Interviewer: The target is an MD-2-related lipid-recognition domain-containing protein from Chironomini: MLKIIVSLILIFALTNGQETFWSACQNSNGVAPDLVESDACSGTLCQGQRGTVLRAEVTFTPRQNHNNLEVRVYATILGITVLLPSEPPHDNACNNIFHNNQQQQCPIVGQRQYLWIIDMLIPQSLPALSTRVRYEIWDGTTEVLCAMINAVLT

The starting design is a 64-residue minibinder: ELVFELEGPYTPEDVETLERVKDAVREQYRRWEEKYGRKPAEDARSAEEALERIIARIRRELAQ

A model of the two together, with the target as the first chain:
């Protein structure tokens, strides 16, 4: 009995250790975030209320200078990955980049830490569901940043 | 097309969920086109078409 209880506790600890609501992407040439923060996110999940805007703040350090930061967003739902359209001005991270609490314009400078602010409208027409969202930033054919976020829509 | 193999079994509720996701994706692309006068990117349209094919496959499996 004690070994079984200890094993179960270790399993819970392993699944809850190191796991956060965000992570680096697999199979990506972009940098991972230095930090992701949101009032809607804690522990292992973000909770998105349908019909509201979810704000996330992504801190990252690009490897090189970039003149353009095109945003691509992929959601995986029931094992199916869908590219979500990004509406201007949210289709380009150059429109919401900050350094030292001041909004910047592209180009961004390599090896300098920036804050990217994401505002995501969650359509009310969506069903309640769980999803894993992949955020990519691209400069032409060069991947700049990739992040994974775990979310549940309520 | 960014779809992987699905692992069943799926339920009628899963089909309803996927139908609503497909409709929401289509509506967001329509709003984009209407506001900016552009068609969705080829990949985005392919995703909607892939959802249609997957839903149809699941419905056949449920009917068996």

Where do they meet?

Designer: Mainly along the target's Ile77 to Glu87, a largely hydrophobic stretch of strand and loop, and at its nearby Pro123, Leu126 and Pro127. The binder covers this with an N-terminal loop and two helices. All structures and binding effects here are computed predictions, not measurements.

Interviewer: Each mutant is compared with its parent, the best design so far. What does changing the binder's tyrosine 36 to leucine do?

Designer: The predicted effect is neutral, so tyrosine stays. On helix 1, Tyr36 rests against the target's Glu87, while leucine meets the neighbouring Pro88 instead. One contact seems to be worth about as much as the other.

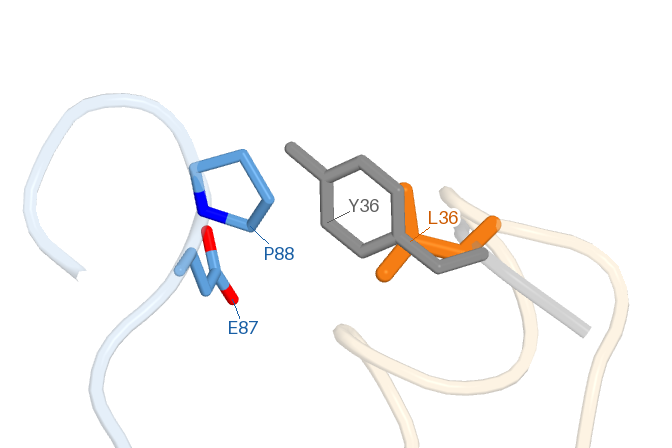
Tyrosine 36 to leucine near target Glu87 and Pro88, with the old side chain gray, the new one orange and target residues blue. In every panel, a dashed line is a polar contact in that particular model; some don't hold up in repeat predictions, and the text doesn't count them.

Interviewer: And alanine 24 to asparagine?

Designer: That mutant is a poorer predicted binder and is dropped. Ala24, on helix 1, lies against the target's Leu126. The mutant cannot be placed reliably, so I can only infer that a larger, polar amide fits badly against this hydrophobic spot.

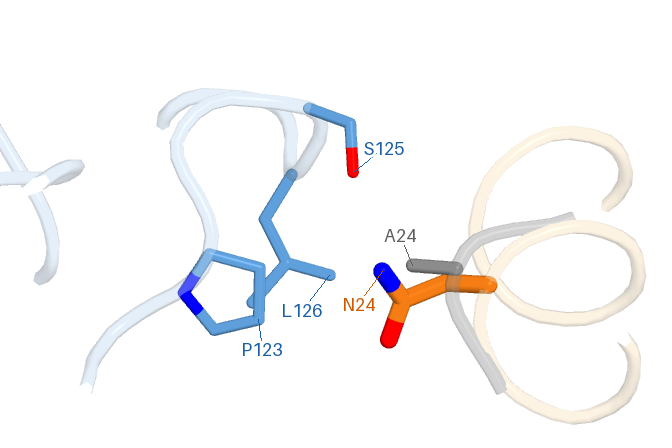
Alanine 24 to asparagine, overlaid on the parent's pose, with target Pro123, Ser125 and Leu126.

Interviewer: What about threonine 17 to tyrosine, tyrosine 36 to alanine and isoleucine 54 to valine together?

Designer: They underperform in silico, and none is kept. In the parent, these positions touch the target's Leu78, Glu87 and Ile80, respectively. The mutant's binding arrangement is uncertain. Crowding at 17 or lost packing at 36 or 54 could each be responsible.

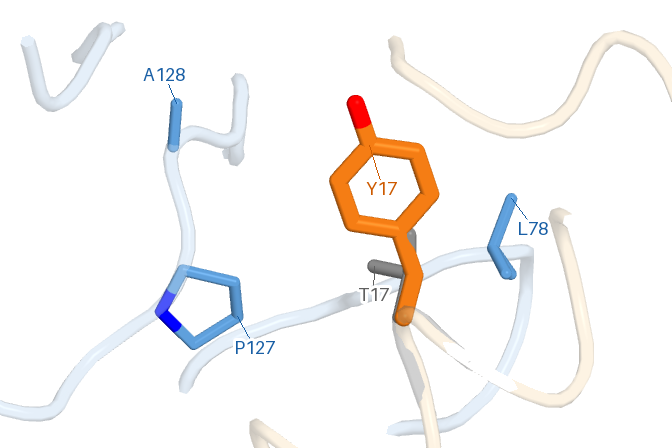
Threonine 17 to tyrosine, with target Leu78, Pro127 and Ala128.

Interviewer: How does valine 25 to leucine fare?

Designer: It gives a better predicted binder, which becomes the parent. From helix 1, valine only grazes the target's Val82, whereas leucine settles against it. The longer side chain probably closes a gap between hydrophobic surfaces.

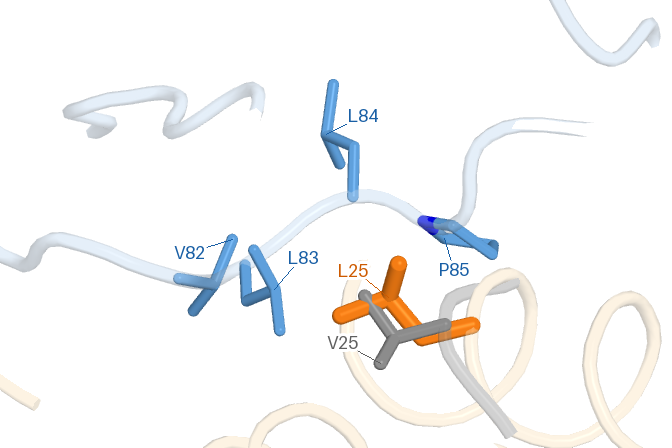
Valine 25 to leucine, with target Val82 through Pro85.

Interviewer: Leucine 2 to proline, with glutamine 28 to leucine?

Designer: The pair is level by the score, so the parent stands. Either residue at loop position 2 merely brushes the target's Thr81. On helix 1, Leu28 keeps glutamine's contact with target Pro85 and adds Pro123, but the binder's Trp32 loses Pro85. Gain and loss may cancel.

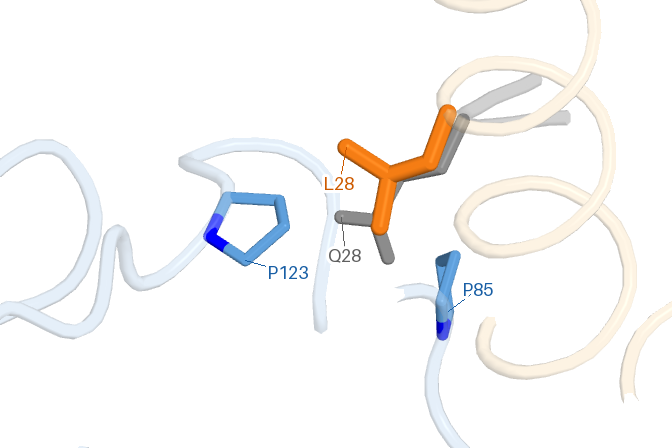
Glutamine 28 to leucine, with target Pro85 and Pro123.

Interviewer: What happens with tyrosine 10 to phenylalanine?

Designer: The predicted effect is negative, and tyrosine is retained. Tyr10, in the binder's loop, hydrogen-bonds to the backbone of target Leu78. Phenylalanine lacks the hydroxyl and hardly reaches that residue. The missing bond is the likely cost, and a new contact between binder Val21 and target Leu126 does not make up for it.

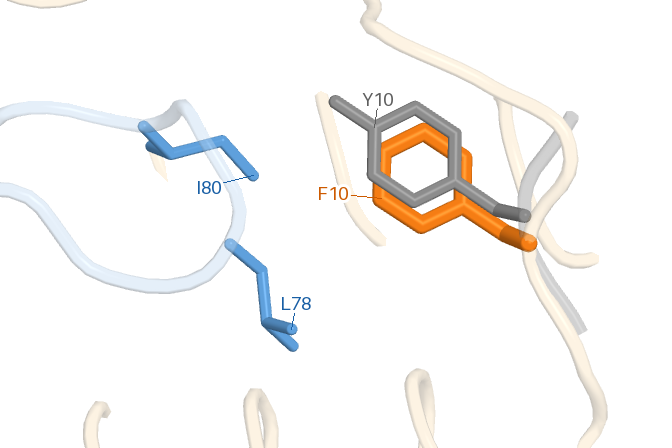
Tyrosine 10 to phenylalanine, with target Leu78 and Ile80.

Interviewer: And leucine 2 to isoleucine plus aspartate 43 to threonine?

Designer: This mutant matches the parent in silico and is not adopted. Ile2 lies against the target's Tyr74 and Thr81, where leucine only skims Thr81, but binder Gln28 loses target Pro85. On helix 2, position 43 has marginal contact with target Leu83 either way.

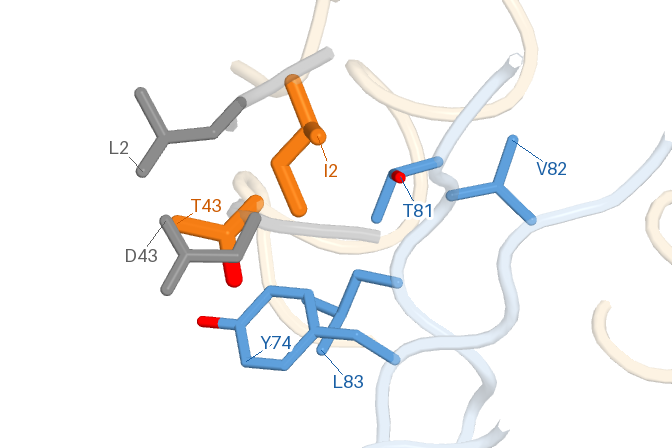
Leucine 2 to isoleucine and aspartate 43 to threonine, with target Tyr74, Thr81, Val82 and Leu83.

Interviewer: What about glutamate 5 to tyrosine with tyrosine 36 to phenylalanine?

Designer: By the score there is little difference, so neither carries forward. The loop's Glu5 lightly touches target Gly79 and Ile80, and tyrosine there finds no lasting partner. Phe36 keeps target Pro88 but gives up Glu87. Neither lost contact appears to matter much in this parent.

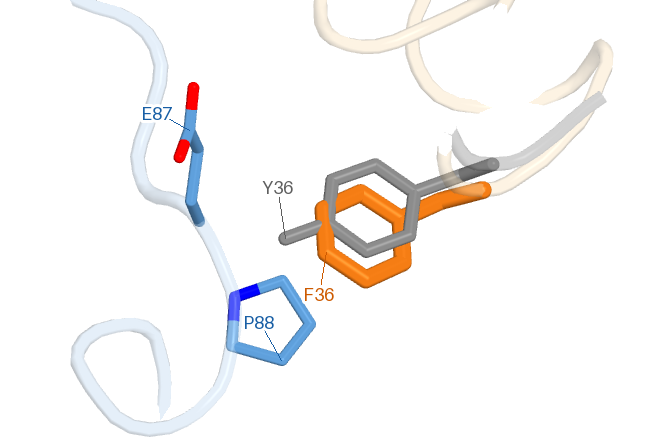
Tyrosine 36 to phenylalanine, with target Glu87 and Pro88.

Interviewer: Alanine 44 to tyrosine?

Designer: It outperforms the parent in silico and is kept. Ala44, on helix 2, scarcely reaches target Leu83, while tyrosine extends to Pro85. Aromatic rings often sit well against proline, which may explain the gain. The binder's Asp43 also forms a salt bridge with target Arg72, so part of the benefit could be indirect.

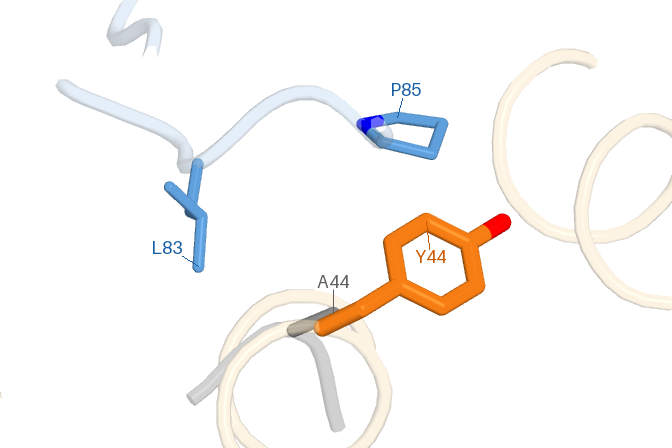
Alanine 44 to tyrosine, with target Leu83 and Pro85.

Interviewer: What does phenylalanine 4 to tyrosine do?

Designer: It makes a comparable predicted binder, and phenylalanine remains. Either ring at this loop position leans on the target's Ile80. The added hydroxyl gains no evident partner, suggesting that the ring supplies what is useful.

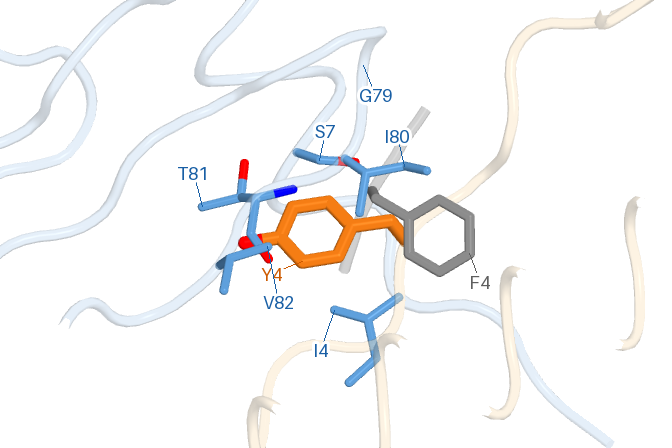
Phenylalanine 4 to tyrosine, with the parent overlaid on the mutant's pose, near target Gly79, Ile80, Thr81 and Val82.

Interviewer: And leucine 6 to glycine with proline 40 to arginine?

Designer: That mutant is superior by the score and takes over as parent. Neither original residue holds a consistent contact with the target. Gly6 now makes a main-chain hydrogen bond to the backbone of target Gly79, perhaps because glycine lets the loop bend more freely. On helix 2, Arg40 forms a salt bridge with target Glu70 and hydrogen-bonds to the backbones of Val71 and Asp91. Elsewhere, binder Tyr29 gains a bond to the backbone of target Leu83, while Asp43 loses its salt bridge. Neither mutation can be credited alone.

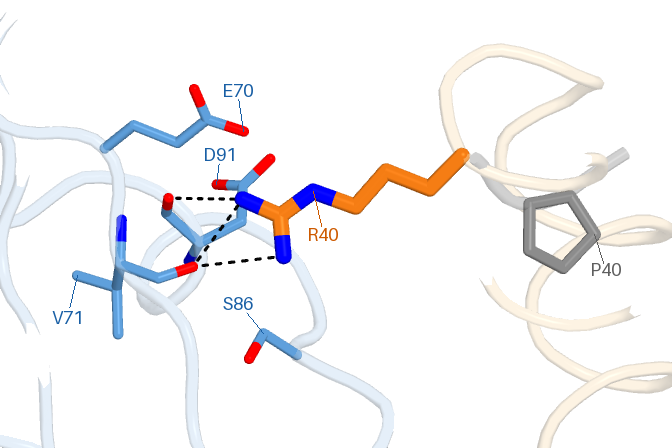
Proline 40 to arginine, with target Glu70, Val71, Ser86 and Asp91.

Interviewer: How about leucine 25 to isoleucine?

Designer: It is inferior by the score, so leucine stays. Both touch target Val82, but the surroundings shift. Binder Arg40 loses target Glu70 and Val71, and binder Leu51 loses Val82, although the binder's Leu2, Val3 and Trp32 gain contacts. Isoleucine, like valine, branches close to the backbone, so leucine's shape may matter as much as its hydrophobicity.

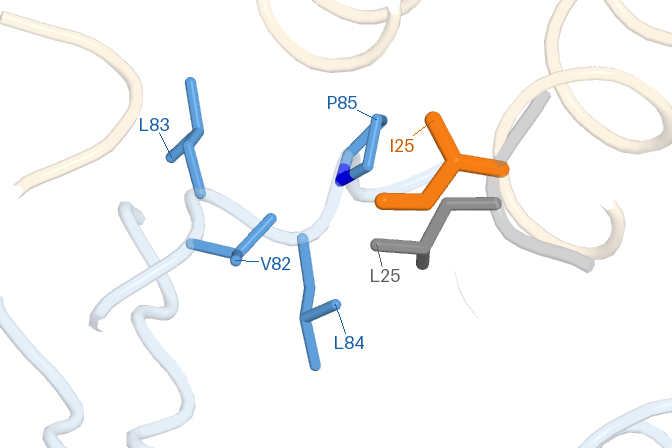
Leucine 25 to isoleucine, with target Val82 through Pro85.

Interviewer: What comes of leucine 18 to glutamate, arginine 20 to glutamine and arginine 40 to isoleucine?

Designer: The predicted effect is strongly negative, and all are discarded. No dependable placement emerges, so the parent's contacts are the only guide. Leu18, on helix 1, nestles against target Leu78 and Ile80, where burying a charge should be costly. Isoleucine cannot make Arg40's polar bonds. Arg20 touches target Pro127 but sits near the like-charged Arg50, so replacing it could cut either way. The individual effects cannot be separated.

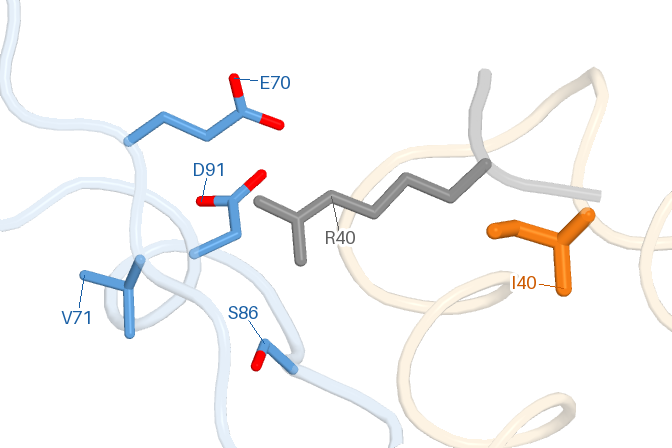
Arginine 40 to isoleucine, overlaid on the parent's pose, with target Glu70, Val71, Ser86 and Asp91.

Interviewer: And threonine 17 to isoleucine, tryptophan 32 to tyrosine and alanine 47 to asparagine?

Designer: Together they make a better predicted binder, the new parent. Ile17 keeps target Leu78, offering it a more hydrophobic partner, but lets go of Pro127. Tyr32 retains target Glu87 while giving up tryptophan's contacts with Ser86 and Pro88, including a hydrogen bond to the Ser86 backbone. On helix 2, Asn47 lies against target Leu83 and hydrogen-bonds to its backbone, where alanine hardly makes contact.

Binder Tyr36 also gains a hydrogen bond to target Glu87, while Val21 loses target Leu126 and Arg40 loses target Glu70 and Val71. The new bonds may outweigh those losses, but the credit belongs to the group.

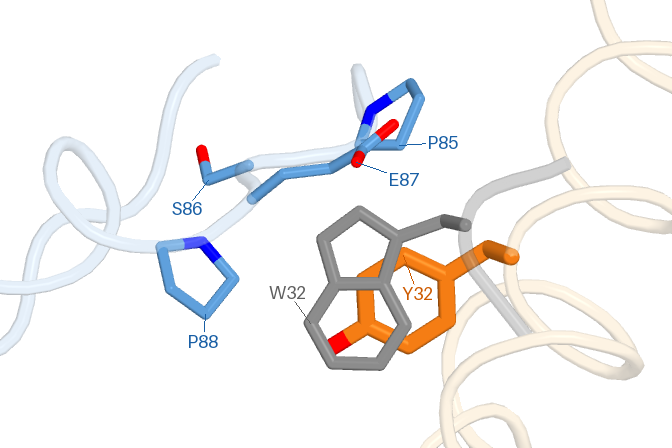
Tryptophan 32 to tyrosine, with target Pro85 through Pro88.

Interviewer: Arginine 30 to glutamate?

Designer: The predicted effect is negligible, and the parent is unchanged. Neither side chain at this helix 1 position engages the target consistently, which probably explains why reversing the charge is tolerated. A hydrogen bond appears between binder Glu27 and target Ser125 without evident benefit.

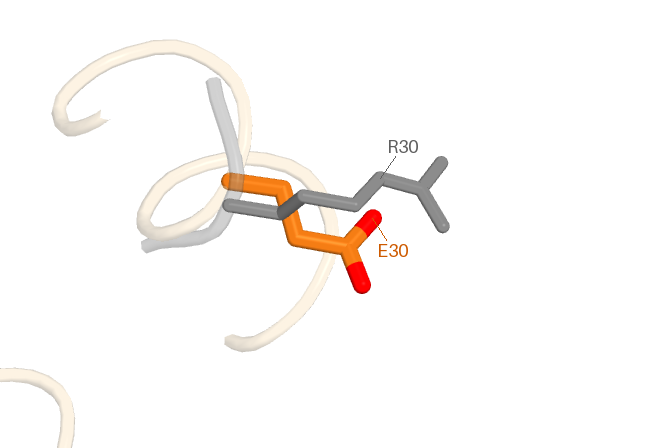
Arginine 30 to glutamate, with no target residue close enough to draw.

Interviewer: What about aspartate 14 to glutamate with arginine 20 to alanine?

Designer: The mutant ties with the parent in silico and is set aside. These helix 1 positions keep their respective contacts with target Leu78 and Pro127, and binder Tyr10 adds packing against Leu78. Alanine removes the positive charge near target Arg50, so that repulsion may be minor, or its relief may be offset.

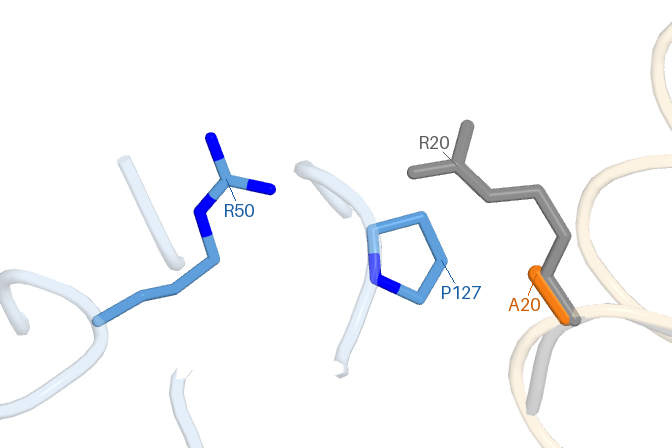
Arginine 20 to alanine, with target Arg50 and Pro127.

Interviewer: And aspartate 43 to tyrosine?

Designer: It underperforms in silico, so aspartate stays. In this parent, Asp43 again forms a salt bridge with target Arg72. Tyrosine trades that for contact with target Leu83, and binder Asn47 loses its bond to that residue's backbone. Both losses plausibly contribute. The earlier mutant carrying Thr43 comes from a parent with neither interaction to lose, which may explain its neutral result.

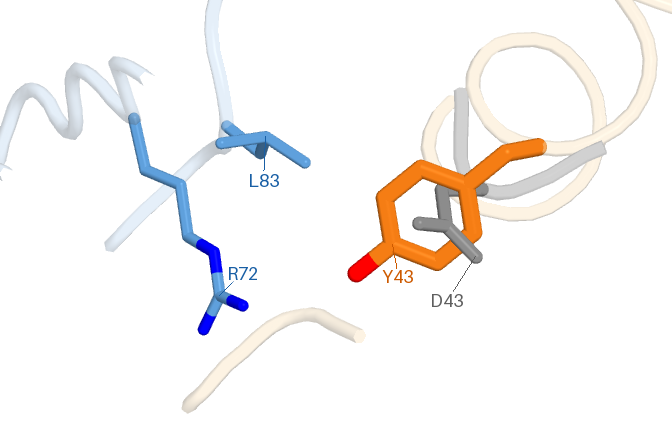
Aspartate 43 to tyrosine, with target Arg72 and Leu83.

Interviewer: Which design is best overall?

Designer: The one carrying Gly6, Ile17, Leu25, Tyr32, Arg40, Tyr44 and Asn47. It is a far better predicted binder than the start, and its interface is modelled with confidence. Its sequence is: ELVFEGEGPYTPEDVEILERVKDALREQYRRYEEKYGRKRAEDYRSNEEALERIIARIRRELAQ

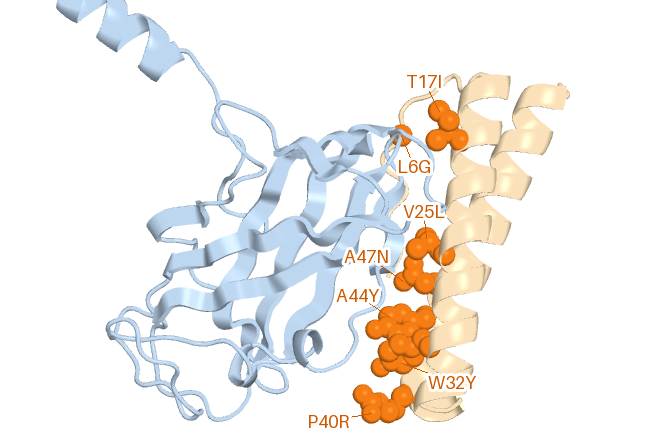
The whole final complex, with the target pale blue, the binder pale orange and side chains that differ from the start as orange spheres.

Interviewer: So what does this target want from a binder?

Designer: The predictions favor hydrophobic cover for the target's Ile77, Leu78, Ile80 and Val82, supplied by binder positions 4, 17, 18, 21, 25, 51 and 54. Leucine is preferred at 25, a small residue at 24, and tyrosine at 44 against target Pro85.

They also favor hydrogen bonds to the target's exposed backbone. The binder's loop pairs with target Gly79 and Thr81, its Tyr10 hydroxyl reaches target Leu78, and its Tyr29 and Asn47 reach target Leu83. Complementary charges border this area in the final model, where binder Lys35, Arg40 and Asp43 meet target Glu87, Asp91 and Arg72, respectively. Several of these roles rest on modelled contacts or grouped mutations alone.

Binder positions 2, 30 and 36 appear more forgiving. The predictions argue against asparagine at 24, valine or isoleucine at 25, removing the hydroxyl at 10, swapping the salt bridge at 43 for a bulky ring and, less certainly, putting a charge at 18 or losing the arginine at 40.